# Reading a nanobody interface on an Xcc1710-like protein

The target was an Xcc1710-like domain-containing protein: MSPRMDNEPTTNMIREFSRSRVMIGSRSFDTSFIVTPDTVISPWLRKNRQTLSSSDLLPLLALDVDILLVGTGPTQEIPNPSVYRAFVDQGISIEFMDSVAACRTYNILAGEQRRVGAGITLPVE

The starting binder was this nanobody: QLQLVESGGGLVQAGGSMRLSCAASRNIASFRVGWHRQAPGKQRELVAKIYFDEPNNADSVKGRFTISRDNTKNTVYLQMNSLKVEDTAVYYCAADDSSTNPRYWGQGTQVTVSS

Computed backbone of the complex, before any changes:
Amino acid sequence: MSPRMDNEPTTNMIREFSRSRVMIGSRSFDTSFIVTPDTVISPWLRKNRQTLSSSDLLPLLALDVDILLVGTGPTQEIPNPSVYRAFVDQGISIEFMDSVAACRTYNILAGEQRRVGAGITLPVE
Amino acid sequence: QLQLVESGGGLVQAGGSMRLSCAASRNIASFRVGWHRQAPGKQRELVAKIYFDEPNNADSVKGRFTISRDNTKNTVYLQMNSLKVEDTAVYYCAADDSSTNPRYWGQGTQVTVSS
Repeated sequence: MSPRMDNEPTTNMIREFSRSRVMIGSRSFDTSFIVTPDTVISPWLRKNRQTLSSSDLLPLLALDVDILLVGTGPTQEIPNPSVYRAFVDQGISIEFMDSVAACRTYNILAGEQRRVGAGITLPVE
Repeated sequence: QLQLVESGGGLVQAGGSMRLSCAASRNIASFRVGWHRQAPGKQRELVAKIYFDEPNNADSVKGRFTISRDNTKNTVYLQMNSLKVEDTAVYYCAADDSSTNPRYWGQGTQVTVSS
């Protein structure tokens, strides 16, 4: 018997990612983006940013999530704690990591149905 | 378990004010509490949230809505001022204390803003 209901929403999953392109479901993104299981926002940031500021993170603060992952490109770049204080004040766990790690960790947590979001900068690799 | 009961909804004229209450069945001082709304034909959206004494509001209601809490009454409030027809929705209270536990929802209260 075909058991599955076809009416369940598709969770946003990062299907593949390369140096300059990321796939979420069937959609392709070549700029920085924000993803949650329910939402994709693109673009997030201007390209070529070296260091994230508090204002860059503001769109992420408005997300309905418990866990926030920030992919900072090919290498991890952890900003000064004052940049993300607002997230701590809202009880949001925020982690900075390279963009490949962020994509993979996002998929794991979203697949576990956690309230997770990710802001991902390019290039991923 | 945690039970949440919303109250205070009803009919209000545009430009008016209304206060919603979310009463909890036990202490929620350490919970993250949020108000969400769902307008006809739209997805449910976060309106405002509070963790301890740190509120955060959605852009669409900034300057008009204020979330607050009274831990002695296990109650969270949403003060809604300068109401617009677009604010018409069912308003839900939601609370959670960790990402590993289920989020608890109230049954909702209708807010209708007439012109």

Let's begin with the site, numbering each chain sequentially rather than by an antibody scheme. The target offered L61, A62, D89 and Q90 on helices, and D64, D66, G91, R114 and R115 on loops.

On the nanobody, R32 in CDR1 formed a salt bridge with target D66, and framework L46 rested against target D64. In CDR2, K49 hydrogen-bonded to the target backbone at L61 and L63, while Y51 and E54 covered the target's D89 to G91 stretch. CDR3 met the charged loops through D96, S99 and R103.

All structures and binding changes here were computed, and none was measured at the bench. Each candidate was compared with the parent sequence, meaning the best design up to that point.

## 1. P55N

P55N, in CDR2, ranked worse than the parent sequence. The proline had only grazed target Q90, yet with asparagine the nanobody could not be placed reliably. So faint a contact explains little, though proline's rigidity may have helped shape the loop.

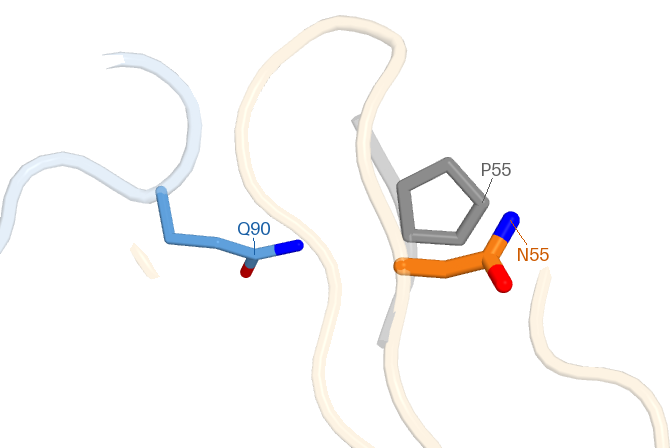
P55N beside target Q90, with the old side chain gray, the new one orange and target residues blue. These views use one predicted model apiece and draw its polar contacts as dashes; the text follows the consensus of the predictions, so the two can differ.

## 2. N56Y/N101K

The pair N56Y/N101K was predicted to bind far worse. In CDR2, N56 had brushed target L61, A62 and Q90, while N101 in CDR3 had no lasting partner. The candidate found no convincing fit, and those sparse contacts cannot tell us which mutation was responsible.

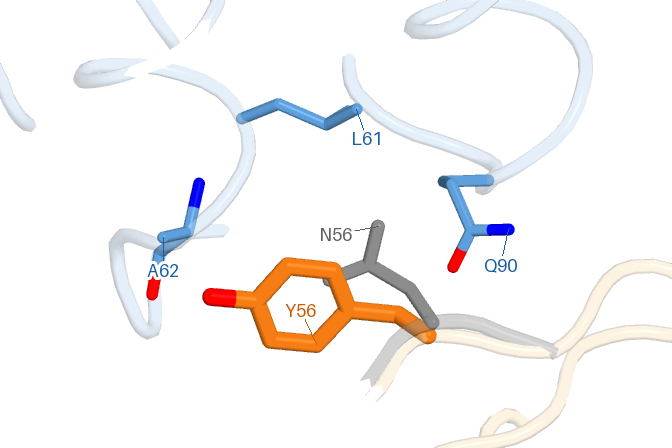
N56Y laid onto the parent's pose, with target L61, A62 and Q90.

## 3. R32S

R32S was expected to hurt greatly. Besides pairing with target D66, this arginine had hydrogen-bonded to the backbone of target G91. Serine is short and neutral, so it probably could do neither job, and the binding geometry became uncertain.

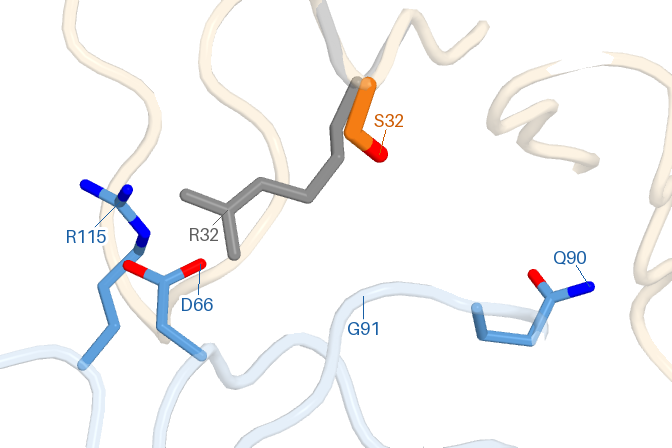
R32S laid onto the parent's pose, with target D66, Q90, G91 and R115.

## 4. N56L/R103Y

Next came N56L/R103Y, which ranked far worse. Binder R103 had formed a salt bridge with target D64 and lain against target R115, whereas N56 made only glancing contacts. No dependable pose emerged. Losing the positive charge is a plausible cause, although the leucine may have contributed.

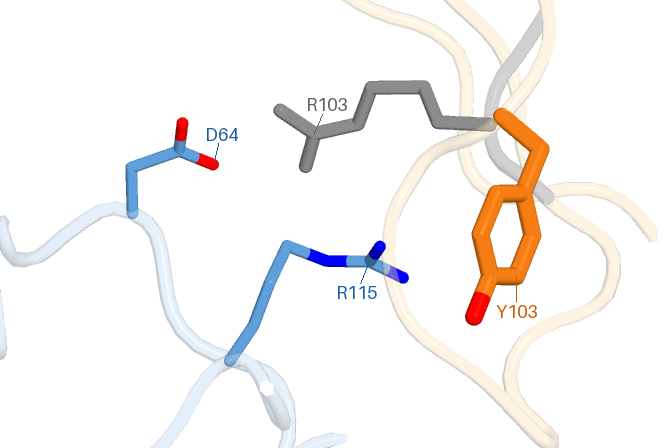
R103Y overlaid on the parent's pose, with target D64 and R115.

## 5. D96I/S99F

With D96I/S99F, predicted binding was much worse. Binder D96 had paired with target R115, and binder S99 had touched target D66 and hydrogen-bonded to target R114. Hydrophobic replacements presumably left these charged residues poorly compensated, but without a trustworthy pose we cannot separate their effects.

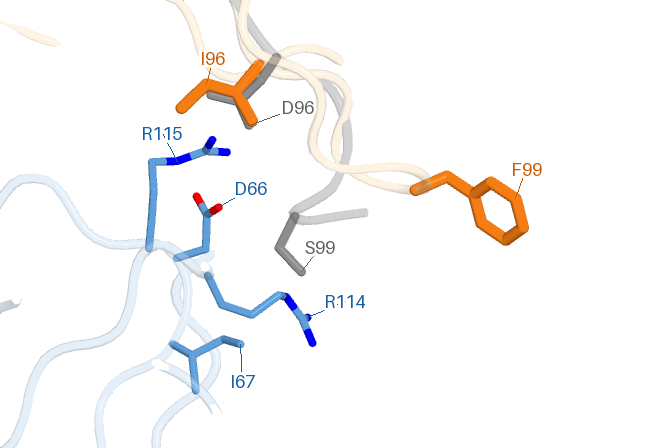
D96I and S99F on the parent's pose, with target D66, I67, R114 and R115.

## 6. R32F/S99I

R32F/S99I ranked far below the parent sequence. Phenylalanine has bulk but lacks the charge that binder R32 offered target D66, and isoleucine lacks the hydroxyl of binder S99. The placement was unreliable, as with R32S, so losing the arginine may have been enough.

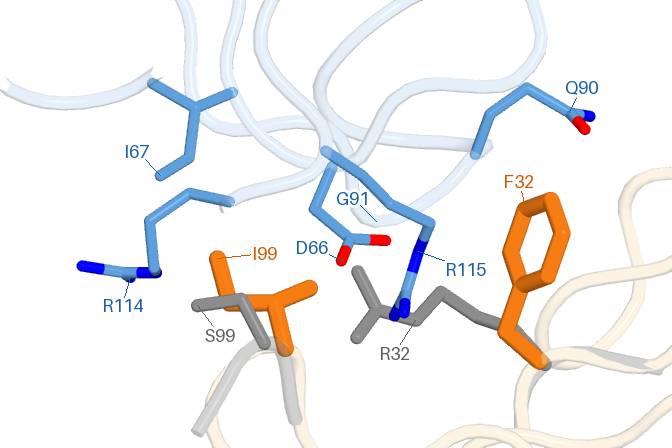
R32F and S99I on the parent's pose, with target residues including D66, G91 and R114.

## 7. Y51D/N56V

The CDR2 pair Y51D/N56V was predicted to bind much worse. Binder Y51 had lain across target Q90 and G91. Aspartate removed that ring and added negative charge in the region of target D89, which may explain why no clear binding mode appeared. The valine's share remained unknown.

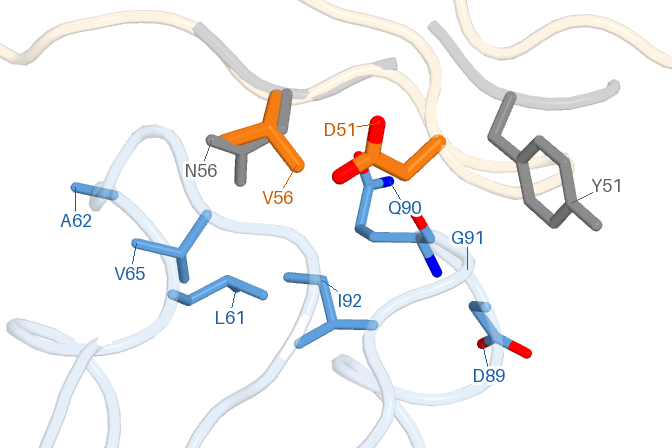
Y51D and N56V on the parent's pose, with target residues including L61, A62, D89, Q90 and G91.

## 8. E54T

E54T ranked far better and became the parent sequence. Consider the charges: the CDR2 glutamate had sat against target D89, acid beside acid. Threonine kept that contact and the hydrogen bond from its own backbone to target Q90, and it also nestled against Q90. Relief of repulsion probably contributed. Elsewhere, binder S99 lost its contact with target D66.

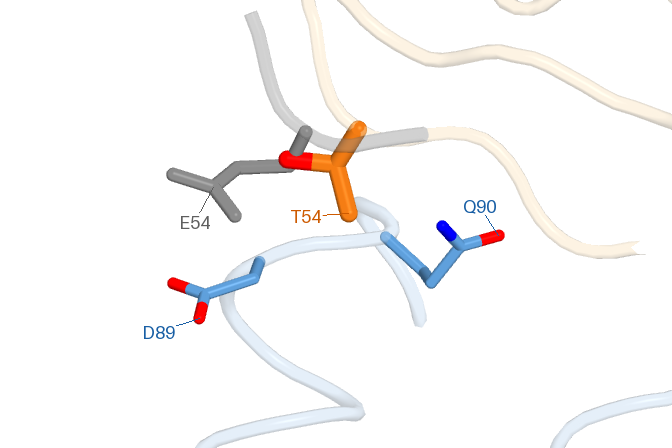
E54T beside target D89 and Q90.

## 9. R32E/N56M

On this new parent, R32E/N56M was expected to hurt badly. Glutamate reversed the charge facing target D66, likely turning attraction into repulsion, while methionine replaced an asparagine that now rested on target L61. The complex could not be modelled with confidence. I would suspect the reversal, though this pair did not isolate it.

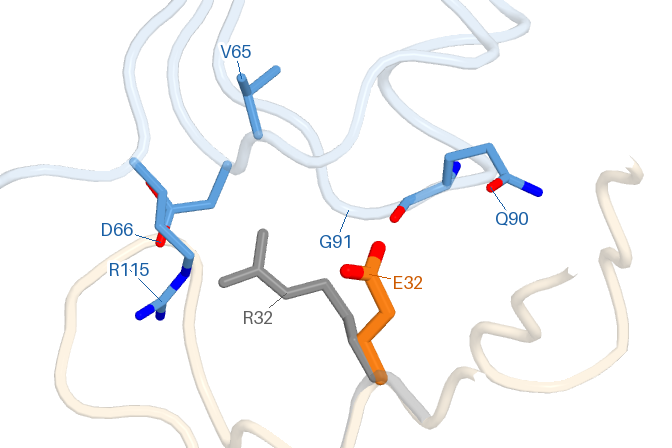
R32E overlaid on the parent's pose, with target V65, D66, Q90, G91 and R115.

## 10. T54S

T54S was predicted to bind worse. Serine preserved the contact with target D89 and the backbone hydrogen bond to target Q90, but lost the close fit against Q90. Both side chains are neutral and differ by a methyl group, which suggests that threonine supplied useful shape as well as removing a charge.

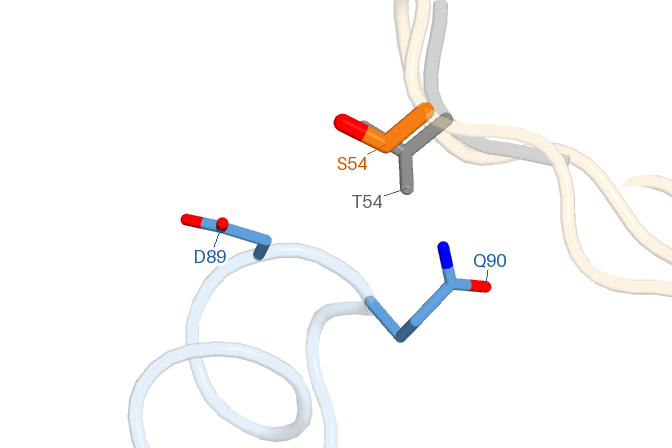
T54S beside target D89 and Q90.

## 11. S98L/P102A

In CDR3, S98L/P102A was expected to help greatly, and both mutations were carried forward. Neither original residue had a consistent target contact. Now L98 settled against target G91, where the absence of a side chain leaves backbone available for packing, and A102 just reached target R115.

The neighbors adjusted too. Binder R32 gained a hydrogen bond to the backbone of target Q90 and kept its salt bridge to D66, though it no longer fitted as closely against that aspartate. Binder K49 came against target Q90. The gain could reflect leucine's packing, a loop freed from proline, or both.

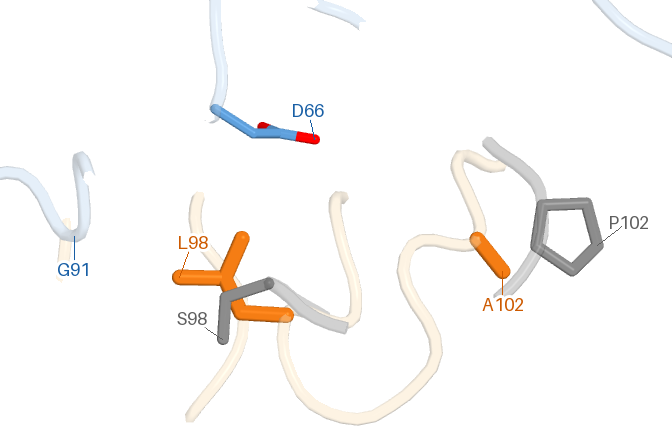
S98L and P102A with target D66 and G91.

## 12. D96E/R103K

D96E/R103K ranked much worse. Notice that both charges were conserved, yet the nanobody had no well-defined placement. The salt bridges from binder D96 to target R115 and from binder R103 to target D64 may depend on exact geometry: glutamate is longer than aspartate, and lysine lacks arginine's flat guanidinium group. Either change could have been responsible.

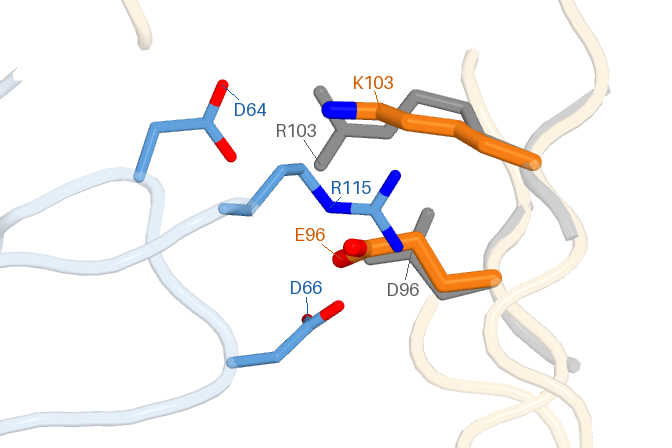
D96E and R103K on the parent's pose, with target D64, D66 and R115.

## 13. F52R/N56W

The candidate with F52R/N56W was predicted to bind better and became the parent sequence. Binder position 52 made no persistent target contact before or after. W56 covered target L61 and A62, where asparagine had rested only on L61, and a broad ring plausibly suits that nonpolar patch.

Meanwhile, binder N101 gained a hydrogen bond to target R114, and binder K49 lost its bond to the backbone of target L63. Tryptophan offers the visible explanation, but neither mutation was tested alone.

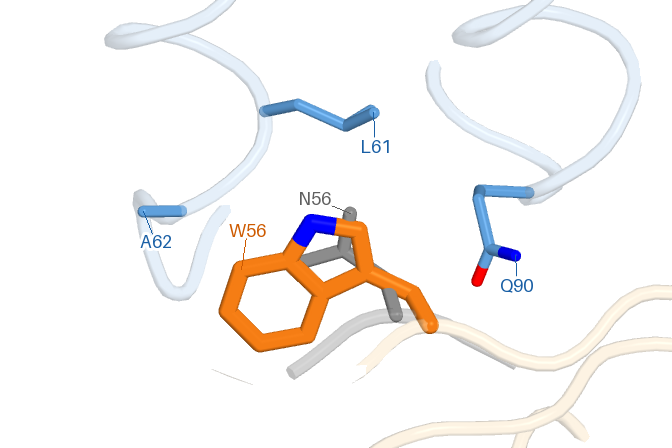
N56W with target L61, A62 and Q90.

## 14. Y51S/R103D

For Y51S/R103D, the prediction was far worse binding. Serine removed the ring over target Q90 and G91, and aspartate put an acid where arginine had paired with target D64. Either could account for the lack of a credible pose.

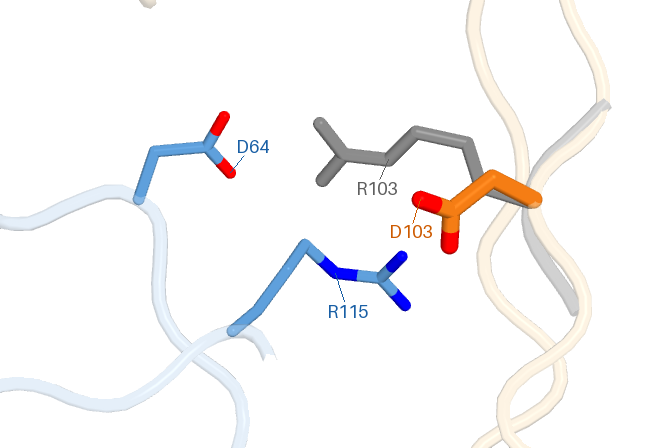
R103D overlaid on the parent's pose, with target D64 and R115.

## 15. D96P

D96P ranked far worse. The salt bridge to target R115 gave way to a faint touch, and binder L98 came off target G91. New contacts, from binder R32 to the backbone of target V65, binder H36 to target D64 and binder N101 to target R114, did not compensate. Aspartate's pairing apparently outweighed its closeness to acidic target D66, although proline may also have distorted CDR3.

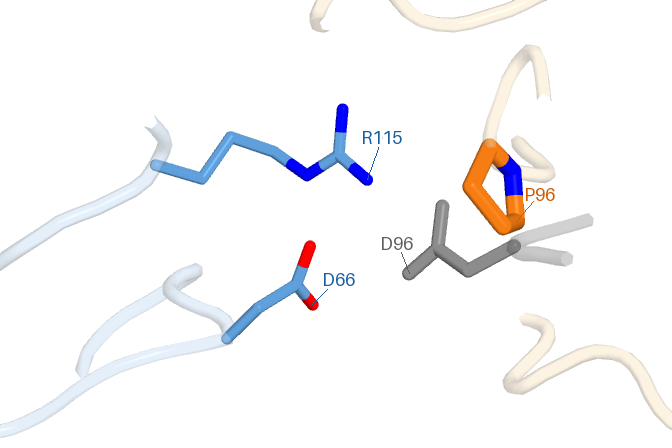
D96P with target D66 and R115.

## 16. Y51F/N101D

Y51F/N101D ranked about the same, so the parent sequence stayed. Phenylalanine kept the contacts with target Q90 and G91, suggesting that the ring mattered more than the hydroxyl. Binder D101 replaced the hydrogen bond to target R114 with a salt bridge, but also sat near target D66. Attraction and repulsion may have cancelled.

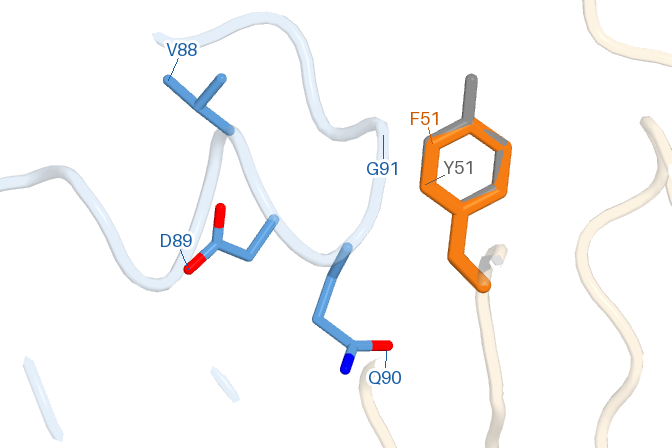
Y51F with target V88, D89, Q90 and G91.

## What this target wants from a binder

The best design overall carried F52R/E54T/N56W/S98L/P102A: QLQLVESGGGLVQAGGSMRLSCAASRNIASFRVGWHRQAPGKQRELVAKIYRDTPWNADSVKGRFTISRDNTKNTVYLQMNSLKVEDTAVYYCAADDLSTNARYWGQGTQVTVSS

It ranked far better than the start, and its interface was predicted with confidence.

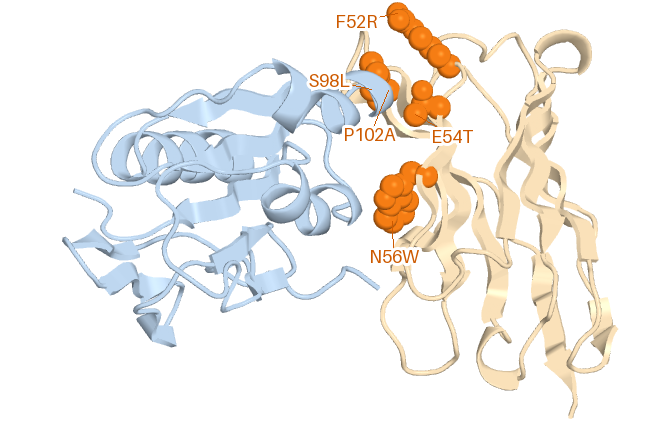
The final complex, with the target pale blue, the binder pale orange and side chains that differ from the start as orange spheres.

So what should we take away? The predictions favored closely matched charges at the target's loops: binder R32 for target D66, binder D96 for target R115, and binder R103 for target D64. Every candidate that altered any of them ranked far worse, even the pair that conserved charge.

Around those anchors, they favored an aromatic ring at binder position 51 and a neutral threonine at 54, with L46 and K49 retained but never varied. Leucine at 98 over target G91 and tryptophan at 56 over target L61 and A62 also belonged to better-ranked designs, each alongside a second mutation.

The predictions argued against an acid beside target D89, against trimming binder T54 to serine, and against exchanging binder P55 for asparagine. Added nonpolar surface fared best where existing contacts were light or absent and the salt bridges stayed intact.